# Tuning a minibinder against an XRE family regulator

The target is an XRE family transcriptional regulator from Nevskiaceae.

Target sequence: MRDQHPSIFSVGRAIRARREGMKISQEDFAAEIGLDRAYYSHVERGKYNITLVVLFRIAAGLRCEPSELMPPLTELVELPPPMRSRGRRSKAT

Starting binder: QSAFLRFIVDSNRDYRKRARALPKSERKGFKKRHLARMRAFVAKYAKPDEKAEANAALDAIEDWTDEELDEDARQ

Here is the predicted structure of the unmutated complex.
């Protein structure tokens, strides 16, 4: 089980919600924006810390501003970042 | 989109279709052979700006479970 920064899940969920609102399948949407379907599926599920360029390609396909896919600042401040990929013991301070 | 990246995408689509048709006991070996072949192809032929995206697609295939593969037909 891998720890991911919560904002990655938030971005993935926002992307999925907008694609579903357009009533287009993952296969067709991924093809439209030129991304591999398996890769795109993992993006929606929050499994990847995607690059800004990939985010821009997705936002363009969704016909929205990239900022509309990002969590608000208050959500980012409330959650600590992951410390490492396994053995999750952070220092108290 | 480059013709090389389109070939990778199309090859992965074909892999998913064929893998879904296999008994689950045979899927791991089939996936391993597909990935080995495609990673070698990427290493030999991909331009620098294609390599990262191609390998990310193959990493996604590697991480898919049997359950995710079976659900792919419904998406």
């Amino acid at each position: 089980m891998r720890d991911q920064h919560p904002s990655i899940f938030s971005v993935g969920r926002a992307i999925r919600a907008r694609r579903e609102g357009m009533k287009i399948s993952q296969e067709d949407f991924a093809a439209e924006i030129g991304l591999d379907r398996a890769y795109y599926s993992h993006v929606e599920r929050g499994k990847y810390n995607i690059t800004l360029v990939v985010l821009f390609r997705i936002a363009a396909g969704l016909r929205c501003e990239p900022s509309e896919l990002m969590p608000p600042l208050t959500e980012l401040v409330e959650l600590p970042p992951p410390m490492r990929s396994r053995g999750r013991r952070s220092k108290a301070t | 989109q480059s013709a090389f990246l389109r070939f990778i995408v199309d090859s992965n689509r074909d892999y998913r279709k064929r893998a879904r048709a296999l008994p689950k006991s045979e899927r791991k070996g089939f996936k391993k052979r597909h990935l080995a072949r495609m990673r070698a192809f990427v290493a030999k032929y991909a331009k620098p700006d294609e390599k990262a995206e191609a390998n990310a697609a193959l990493d996604a295939i590697e991480d898919w479970t049997d359950e995710e593969l079976d659900e792919d037909a419904r998406q």

All structures and binding effects described here are computed predictions, not measurements.

## E53->Q/A56->I

On the binder's third helix, E53 forms a salt bridge with target R57, and A56 rests against target Y39. Is E53->Q/A56->I an improvement or a regression?

A predicted regression, so the starting design remains the parent sequence. The variant has no reliable binding pose. Losing the charge or crowding target Y39 could each be responsible.

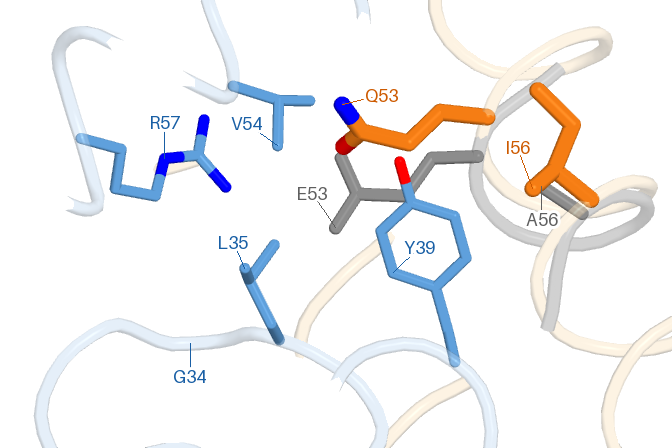
E53->Q/A56->I near target Y39 and R57, with old side chains in gray, new ones in orange and target residues in blue. Throughout, dashed lines are the polar contacts of just the one model drawn; a bond that most other predictions lack is treated as absent in the text.

## D72->Q

Binder D72, on the fourth helix, pairs with target R37 but lies near the like-charged target E27. Does D72->Q impair binding?

Yes, predicted binding is impaired, and the binder's placement becomes uncertain. The salt bridge is probably worth more than any relief from repulsion.

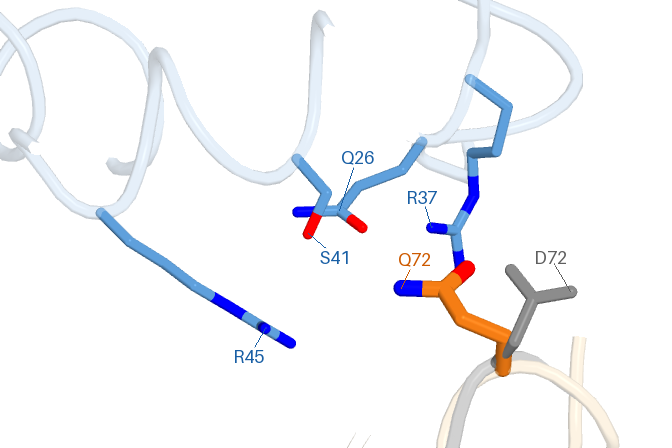
D72->Q overlaid on the parent's pose, near target Q26, R37 and R45.

## A57->F

Binder A57, on the third helix, touches target D36. Does A57->F favor or disfavor binding?

It strongly favors predicted binding and joins the parent sequence. F57 keeps the contact with target D36 and also reaches L35 and Y39, while binder I61 eases off target A38. The ring likely covers a hydrophobic patch that a methyl group leaves exposed.

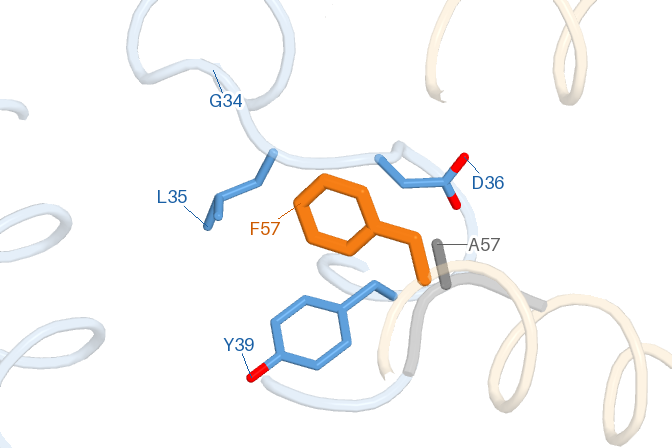
A57->F beside target G34, L35, D36 and Y39.

## N12->S

On the binder's first helix, N12 sits against target D36 and hydrogen-bonds to it. Would N12->S improve, impair or maintain binding?

It is predicted to impair binding severely, leaving no dependable pose. Serine can donate a hydrogen bond too, but it may be too short to reach this carboxylate.

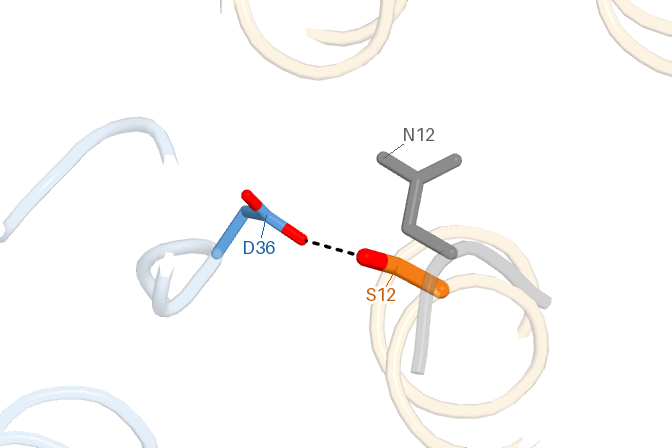
N12->S next to target D36.

## E53->W

Binder E53 still makes its salt bridge with target R57. True or false: would E53->W boost affinity?

False; predicted affinity falls sharply, and no convincing complex emerges. Tryptophan removes the negative charge and adds a bulky ring, which seems a poor trade opposite this arginine.

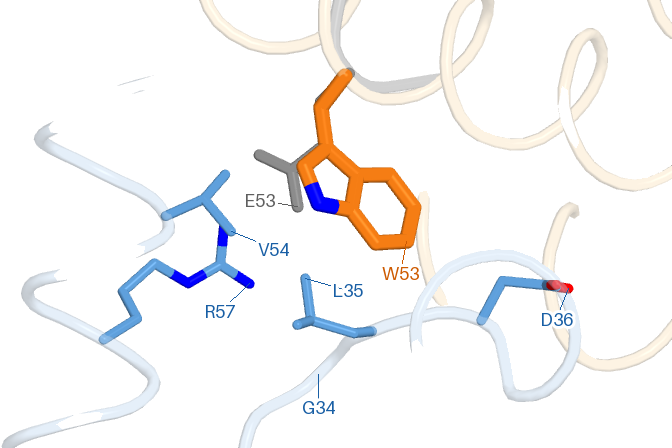
E53->W overlaid on the parent's pose, near target L35, V54 and R57.

## D72->E

Binder D72 remains paired with target R37 and close to target E27. Does D72->E affect binding?

It seems to: predicted binding improves, and E72 is carried forward. Glutamate keeps the salt bridge and now also lies against target R37, though target E27 is still nearby. The extra methylene plausibly adds packing without sacrificing charge.

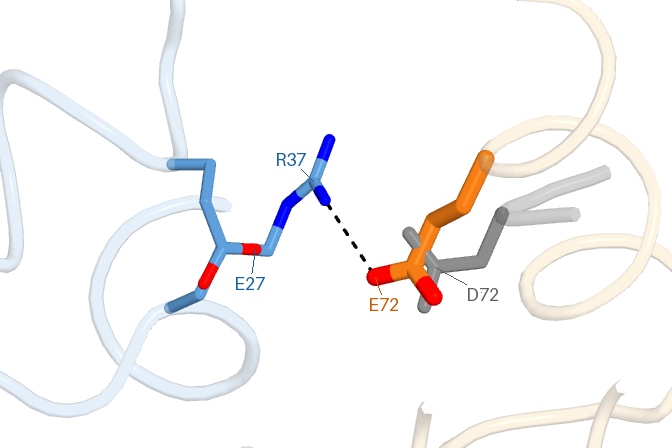
D72->E with target E27 and R37.

## W64->L

Binder W64, in the loop between the third and fourth helices, contacts target R37, A38, S41 and H42. Is W64->L a step forward or back?

Neither; it is predicted to perform on par, so the parent keeps W64. Leucine touches only target A38, but binder D63 gains a hydrogen bond to target Y48, and binder E68 picks up contacts with target H42 and R45. These may offset the lost ring.

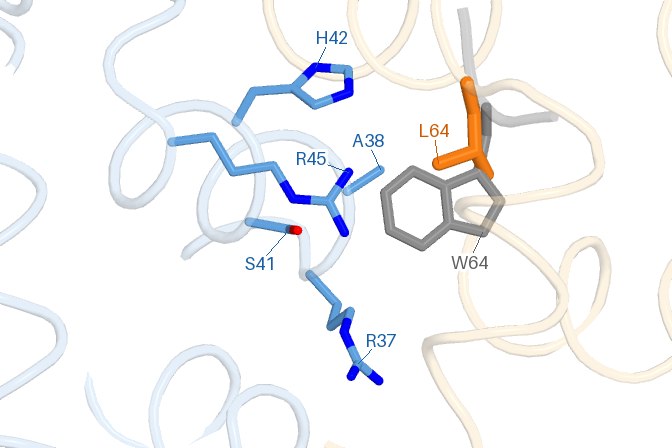
W64->L among target R37, A38, S41, H42 and R45.

## R13->K/A60->E

Binder R13, on the first helix, only grazes target E27, while A60, on the third, nestles against target A38 and Y39. Does R13->K/A60->E harm binding?

Yes, predicted binding suffers greatly, and the pose is unresolved. Forcing a long, charged side chain into alanine's snug site is the likelier cause, but the two mutations are not tested separately.

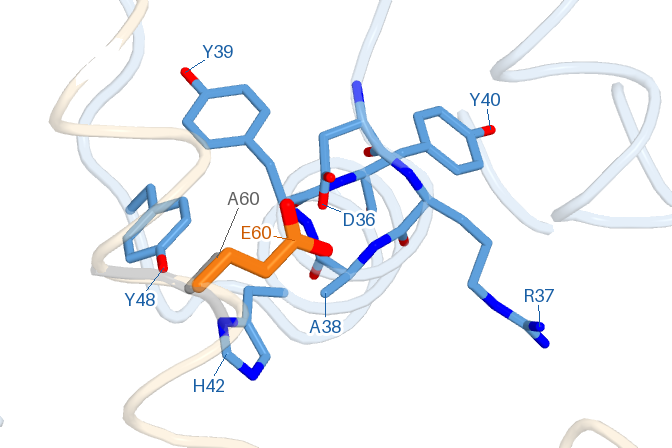
A60->E overlaid on the parent's pose, near target A38, Y39, H42 and Y48.

## K51->R

Binder K51, on the third helix, has no persistent contact with the target. Does K51->R help or hinder binding?

Neither, by prediction, and the parent is unchanged. Arginine also stays clear of the target, as might be expected for a conservative swap outside the interface.

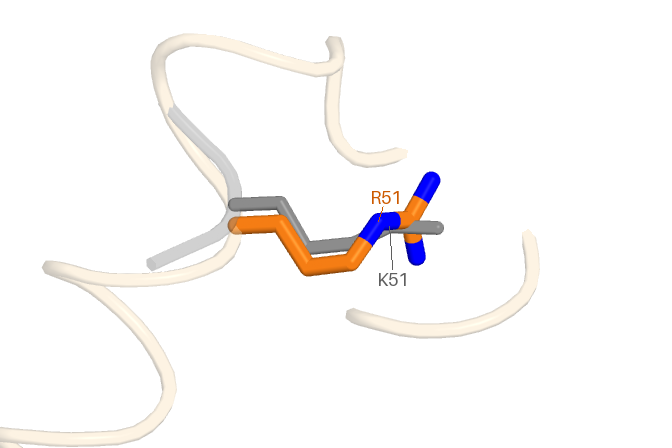
K51->R, with no target residue close enough to draw.

## N55->D

One turn along, binder N55 also lacks a steady partner on the target. Is N55->D likely to improve, impair or maintain binding?

It maintains predicted binding and is not adopted. D55 finds no partner either, suggesting that an added negative charge does little unless it is well placed.

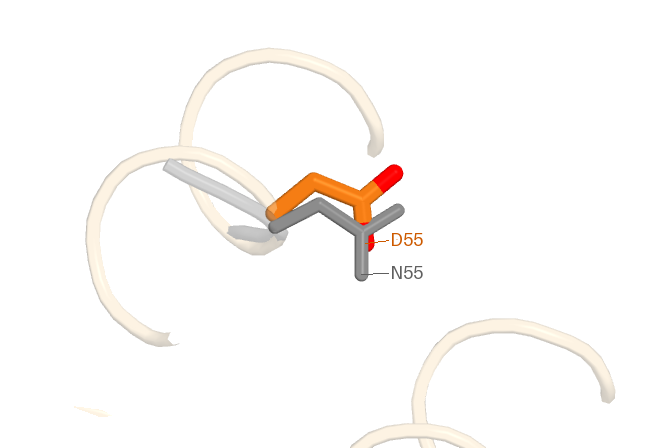
N55->D, with no target residue near enough to show.

## A56->M/I61->V

On the binder's third helix, A56 touches target Y39, and I61 just brushes target D36 and A38. Is it true that A56->M/I61->V raises affinity?

No; predicted affinity goes down. Both new residues keep the old contacts, and binder R16 even gains a salt bridge to target D36 and escapes the like charge of target R37. The contacts do not explain this loss.

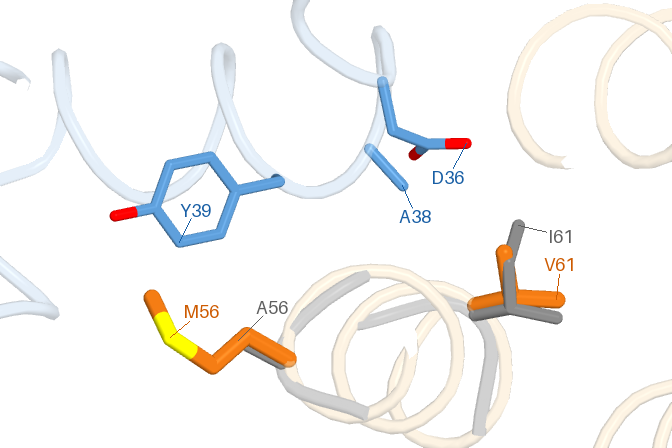
A56->M/I61->V beside target D36, A38 and Y39.

## F57->N/W64->Y

Binder F57 covers target L35, D36 and Y39, while W64 lies across target R37, A38, S41 and H42. Does F57->N/W64->Y make a difference?

It appears to: predicted binding weakens drastically, with no trustworthy pose. Replacing phenylalanine with a small polar amide probably costs hydrophobic packing, although the tyrosine could contribute too.

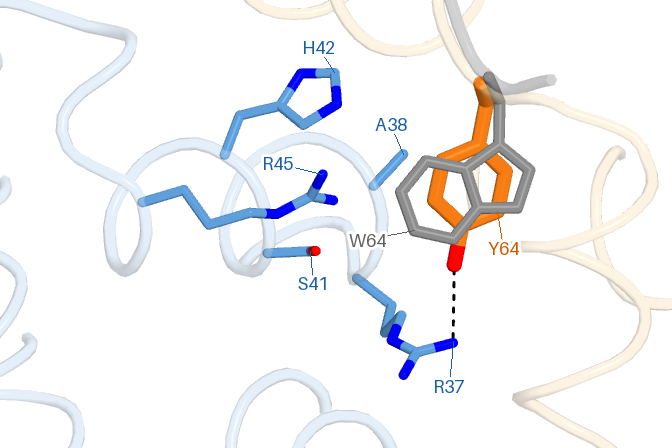
W64->Y near target R37, A38, S41 and H42.

## E53->F

Binder E53 is the charged partner of target R57. Is E53->F an improvement or a regression over the parent sequence?

A large predicted regression, and the binder cannot be placed with confidence. Variants with glutamine, tryptophan and phenylalanine here all lose ground, which points to the missing carboxylate as a shared cause.

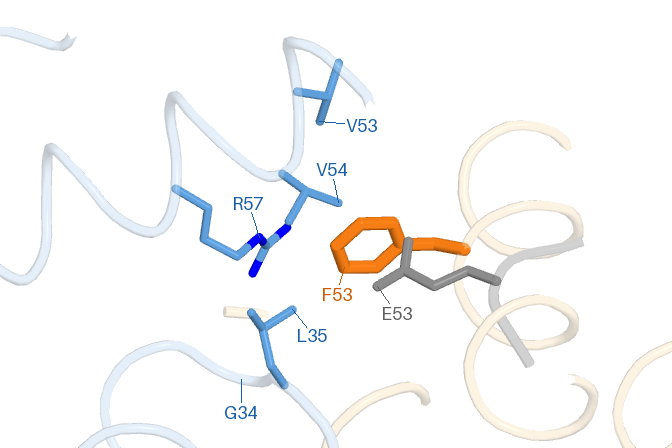
E53->F near target L35, V54 and R57.

## V9->M/W64->L

Binder V9, on the first helix, touches target L35 and D36, and W64 spans target R37, A38, S41 and H42. Does V9->M/W64->L impair binding?

No, it improves predicted binding, and both mutations enter the parent sequence. M9 extends its packing to target G34, which binder Q1 releases, and L64 touches only target A38. Binder A60 gains a backbone hydrogen bond with target H42, while binder D63 leans on H42 and hydrogen-bonds to target Y48.

Since W64->L alone is neutral on the same parent, methionine's longer reach probably supplies the gain, perhaps in cooperation with the leucine.

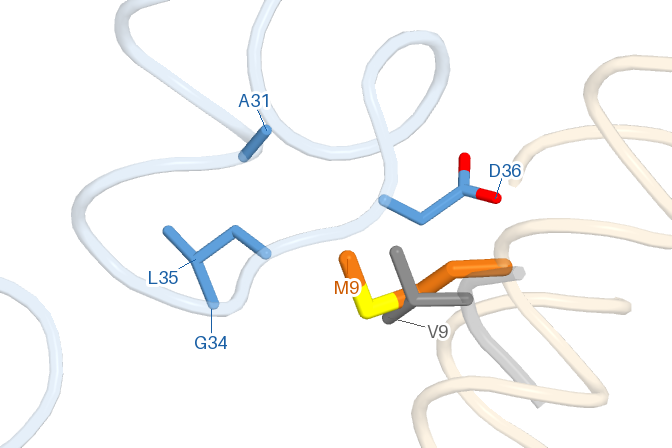
V9->M beside target A31, G34, L35 and D36.

## D63->G/Q75->N

Binder D63 ends the third helix and engages target H42 and Y48, and the binder's terminal Q75 hydrogen-bonds to target R16. Is D63->G/Q75->N favorable or unfavorable?

Strongly unfavorable for predicted binding, with no settled pose. Glycine removes the side chain and may loosen the helix, while asparagine shortens the reach of the tail. Either could account for the drop.

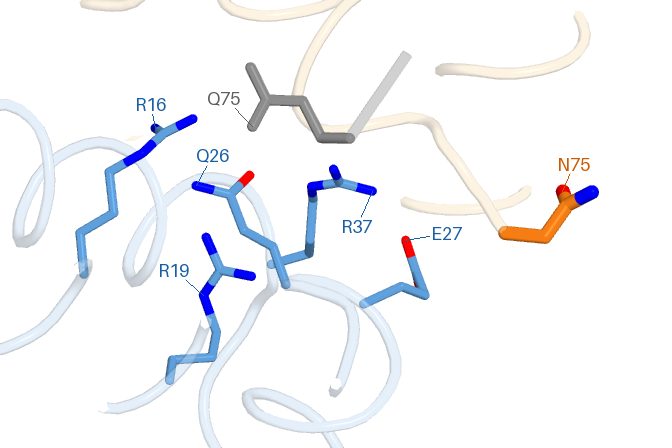
Q75->N overlaid on the parent's pose, near target R16, R19 and R37.

## E72->S

In the current parent, binder E72 rests against target R37, though without a steady salt bridge. Should we expect E72->S to improve, impair or maintain binding?

It greatly impairs predicted binding. S72 makes a backbone hydrogen bond with target R37, and binder E68 gains a hydrogen bond to target H42. However, binder A60 and D63 lose their hold on H42, and binder L64 leaves target A38. The glutamate may help seat this whole stretch.

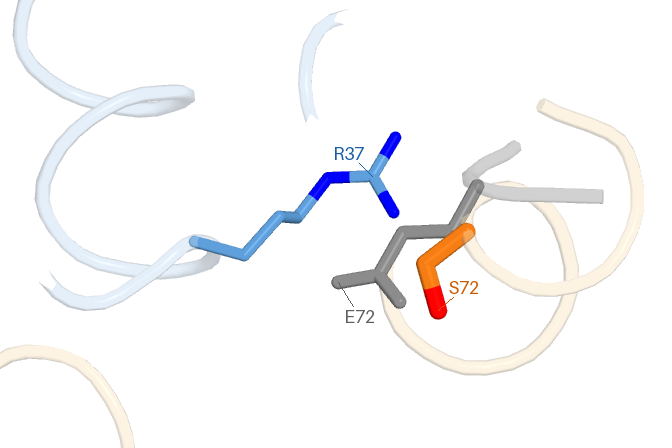
E72->S next to target R37.

## E72->Q

E72->Q keeps the length of the binder side chain lying against target R37 and makes it neutral. True or false: does affinity rise?

False; computed affinity drops steeply, and the pose becomes unreliable. Glutamine nearly matches glutamate in shape, so charge seems to matter near this arginine even without a steady salt bridge.

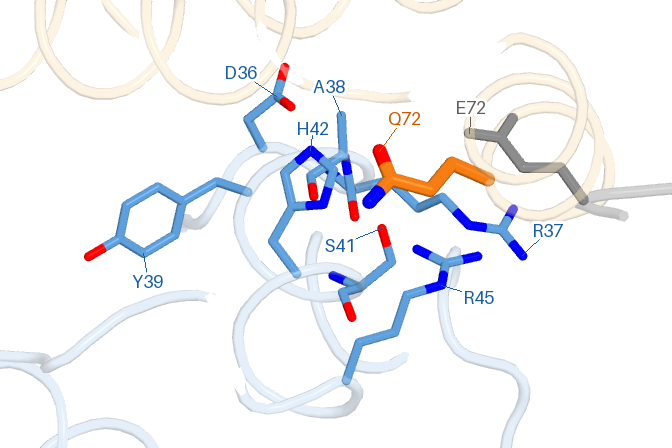
E72->Q overlaid on the parent's pose, near target R37, S41 and R45.

## F57->N

Binder F57 still sits over target L35, D36 and Y39. Does F57->N on its own affect binding?

It seems to: modelled binding is far weaker, with no clear docking arrangement. With both alanine and asparagine faring much worse than phenylalanine, this site appears to need a large nonpolar surface.

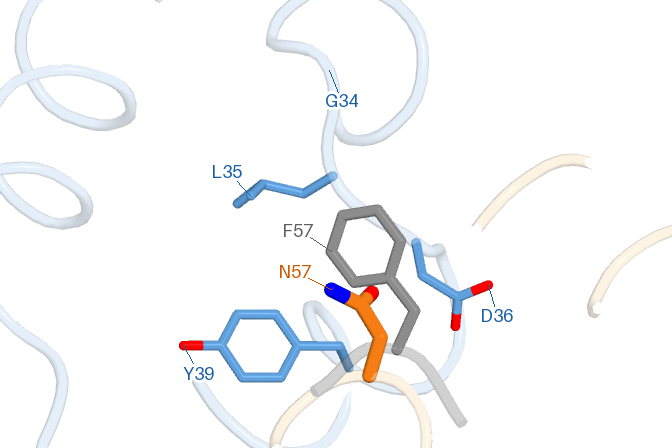
F57->N beside target G34, L35, D36 and Y39.

## L64->F

Binder L64 touches only target A38. Is L64->F a gain or a loss?

A large predicted loss, so leucine stays. F64 contacts target A38 and H42, and binder E68 gains a hydrogen bond to H42. But binder A60 loses its backbone bond with that histidine, and binder D63 lets go of target H42 and Y48. The ring may displace this polar network. Size alone is an unlikely explanation, since tryptophan matches leucine in an earlier parent.

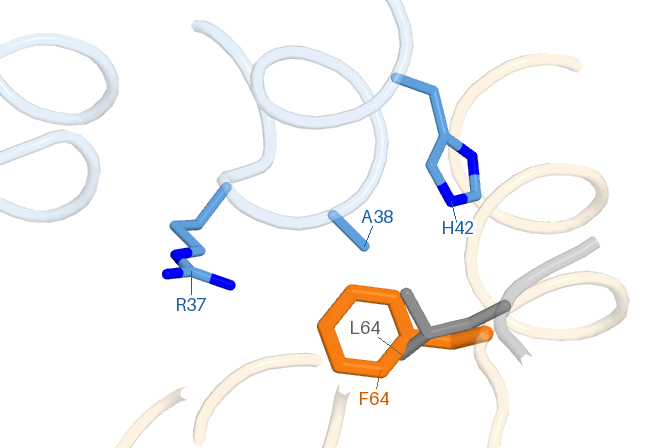
L64->F near target R37, A38 and H42.

## What this target wants

The best design carries V9->M/A57->F/W64->L/D72->E. It has a confidently modelled interface and is predicted to bind far better than the start.

Final sequence: QSAFLRFIMDSNRDYRKRARALPKSERKGFKKRHLARMRAFVAKYAKPDEKAEANAFLDAIEDLTDEELDEEARQ

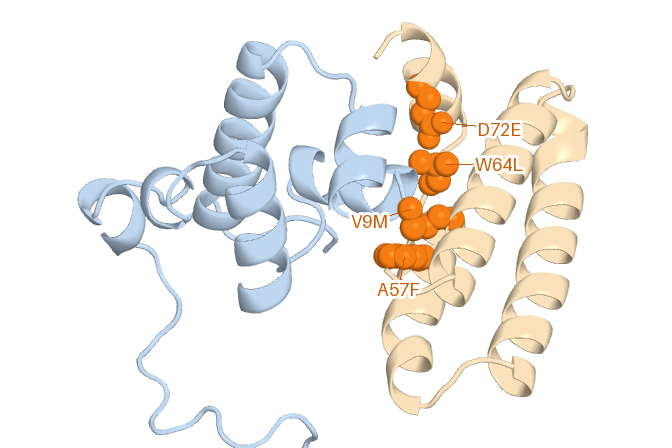
The final complex, with the target in pale blue, the binder in pale orange and the side chains that differ from the start as orange spheres.

The predictions favor hydrophobic cover for target G34, L35 and Y39, supplied by phenylalanine at binder position 57 and probably helped by methionine at 9. Alongside them, binder N12 hydrogen-bonds to target D36. They also favor glutamate at binder positions 53 and 72, facing target R57 and R37 respectively.

Leucine at binder position 64 accommodates the contacts that A60 and D63 make with target H42 and Y48. Keeping binder A56 and A60 small, and retaining D63 and Q75, looks prudent, though that evidence comes only from paired mutations. Binder positions 51 and 55 are indifferent to the swaps tried.

The predictions argue against removing either glutamate's charge, shortening binder N12, putting a small polar residue at 57 or placing phenylalanine at 64. A mutation that adds a contact of its own can still lose ground if its neighbors give up theirs.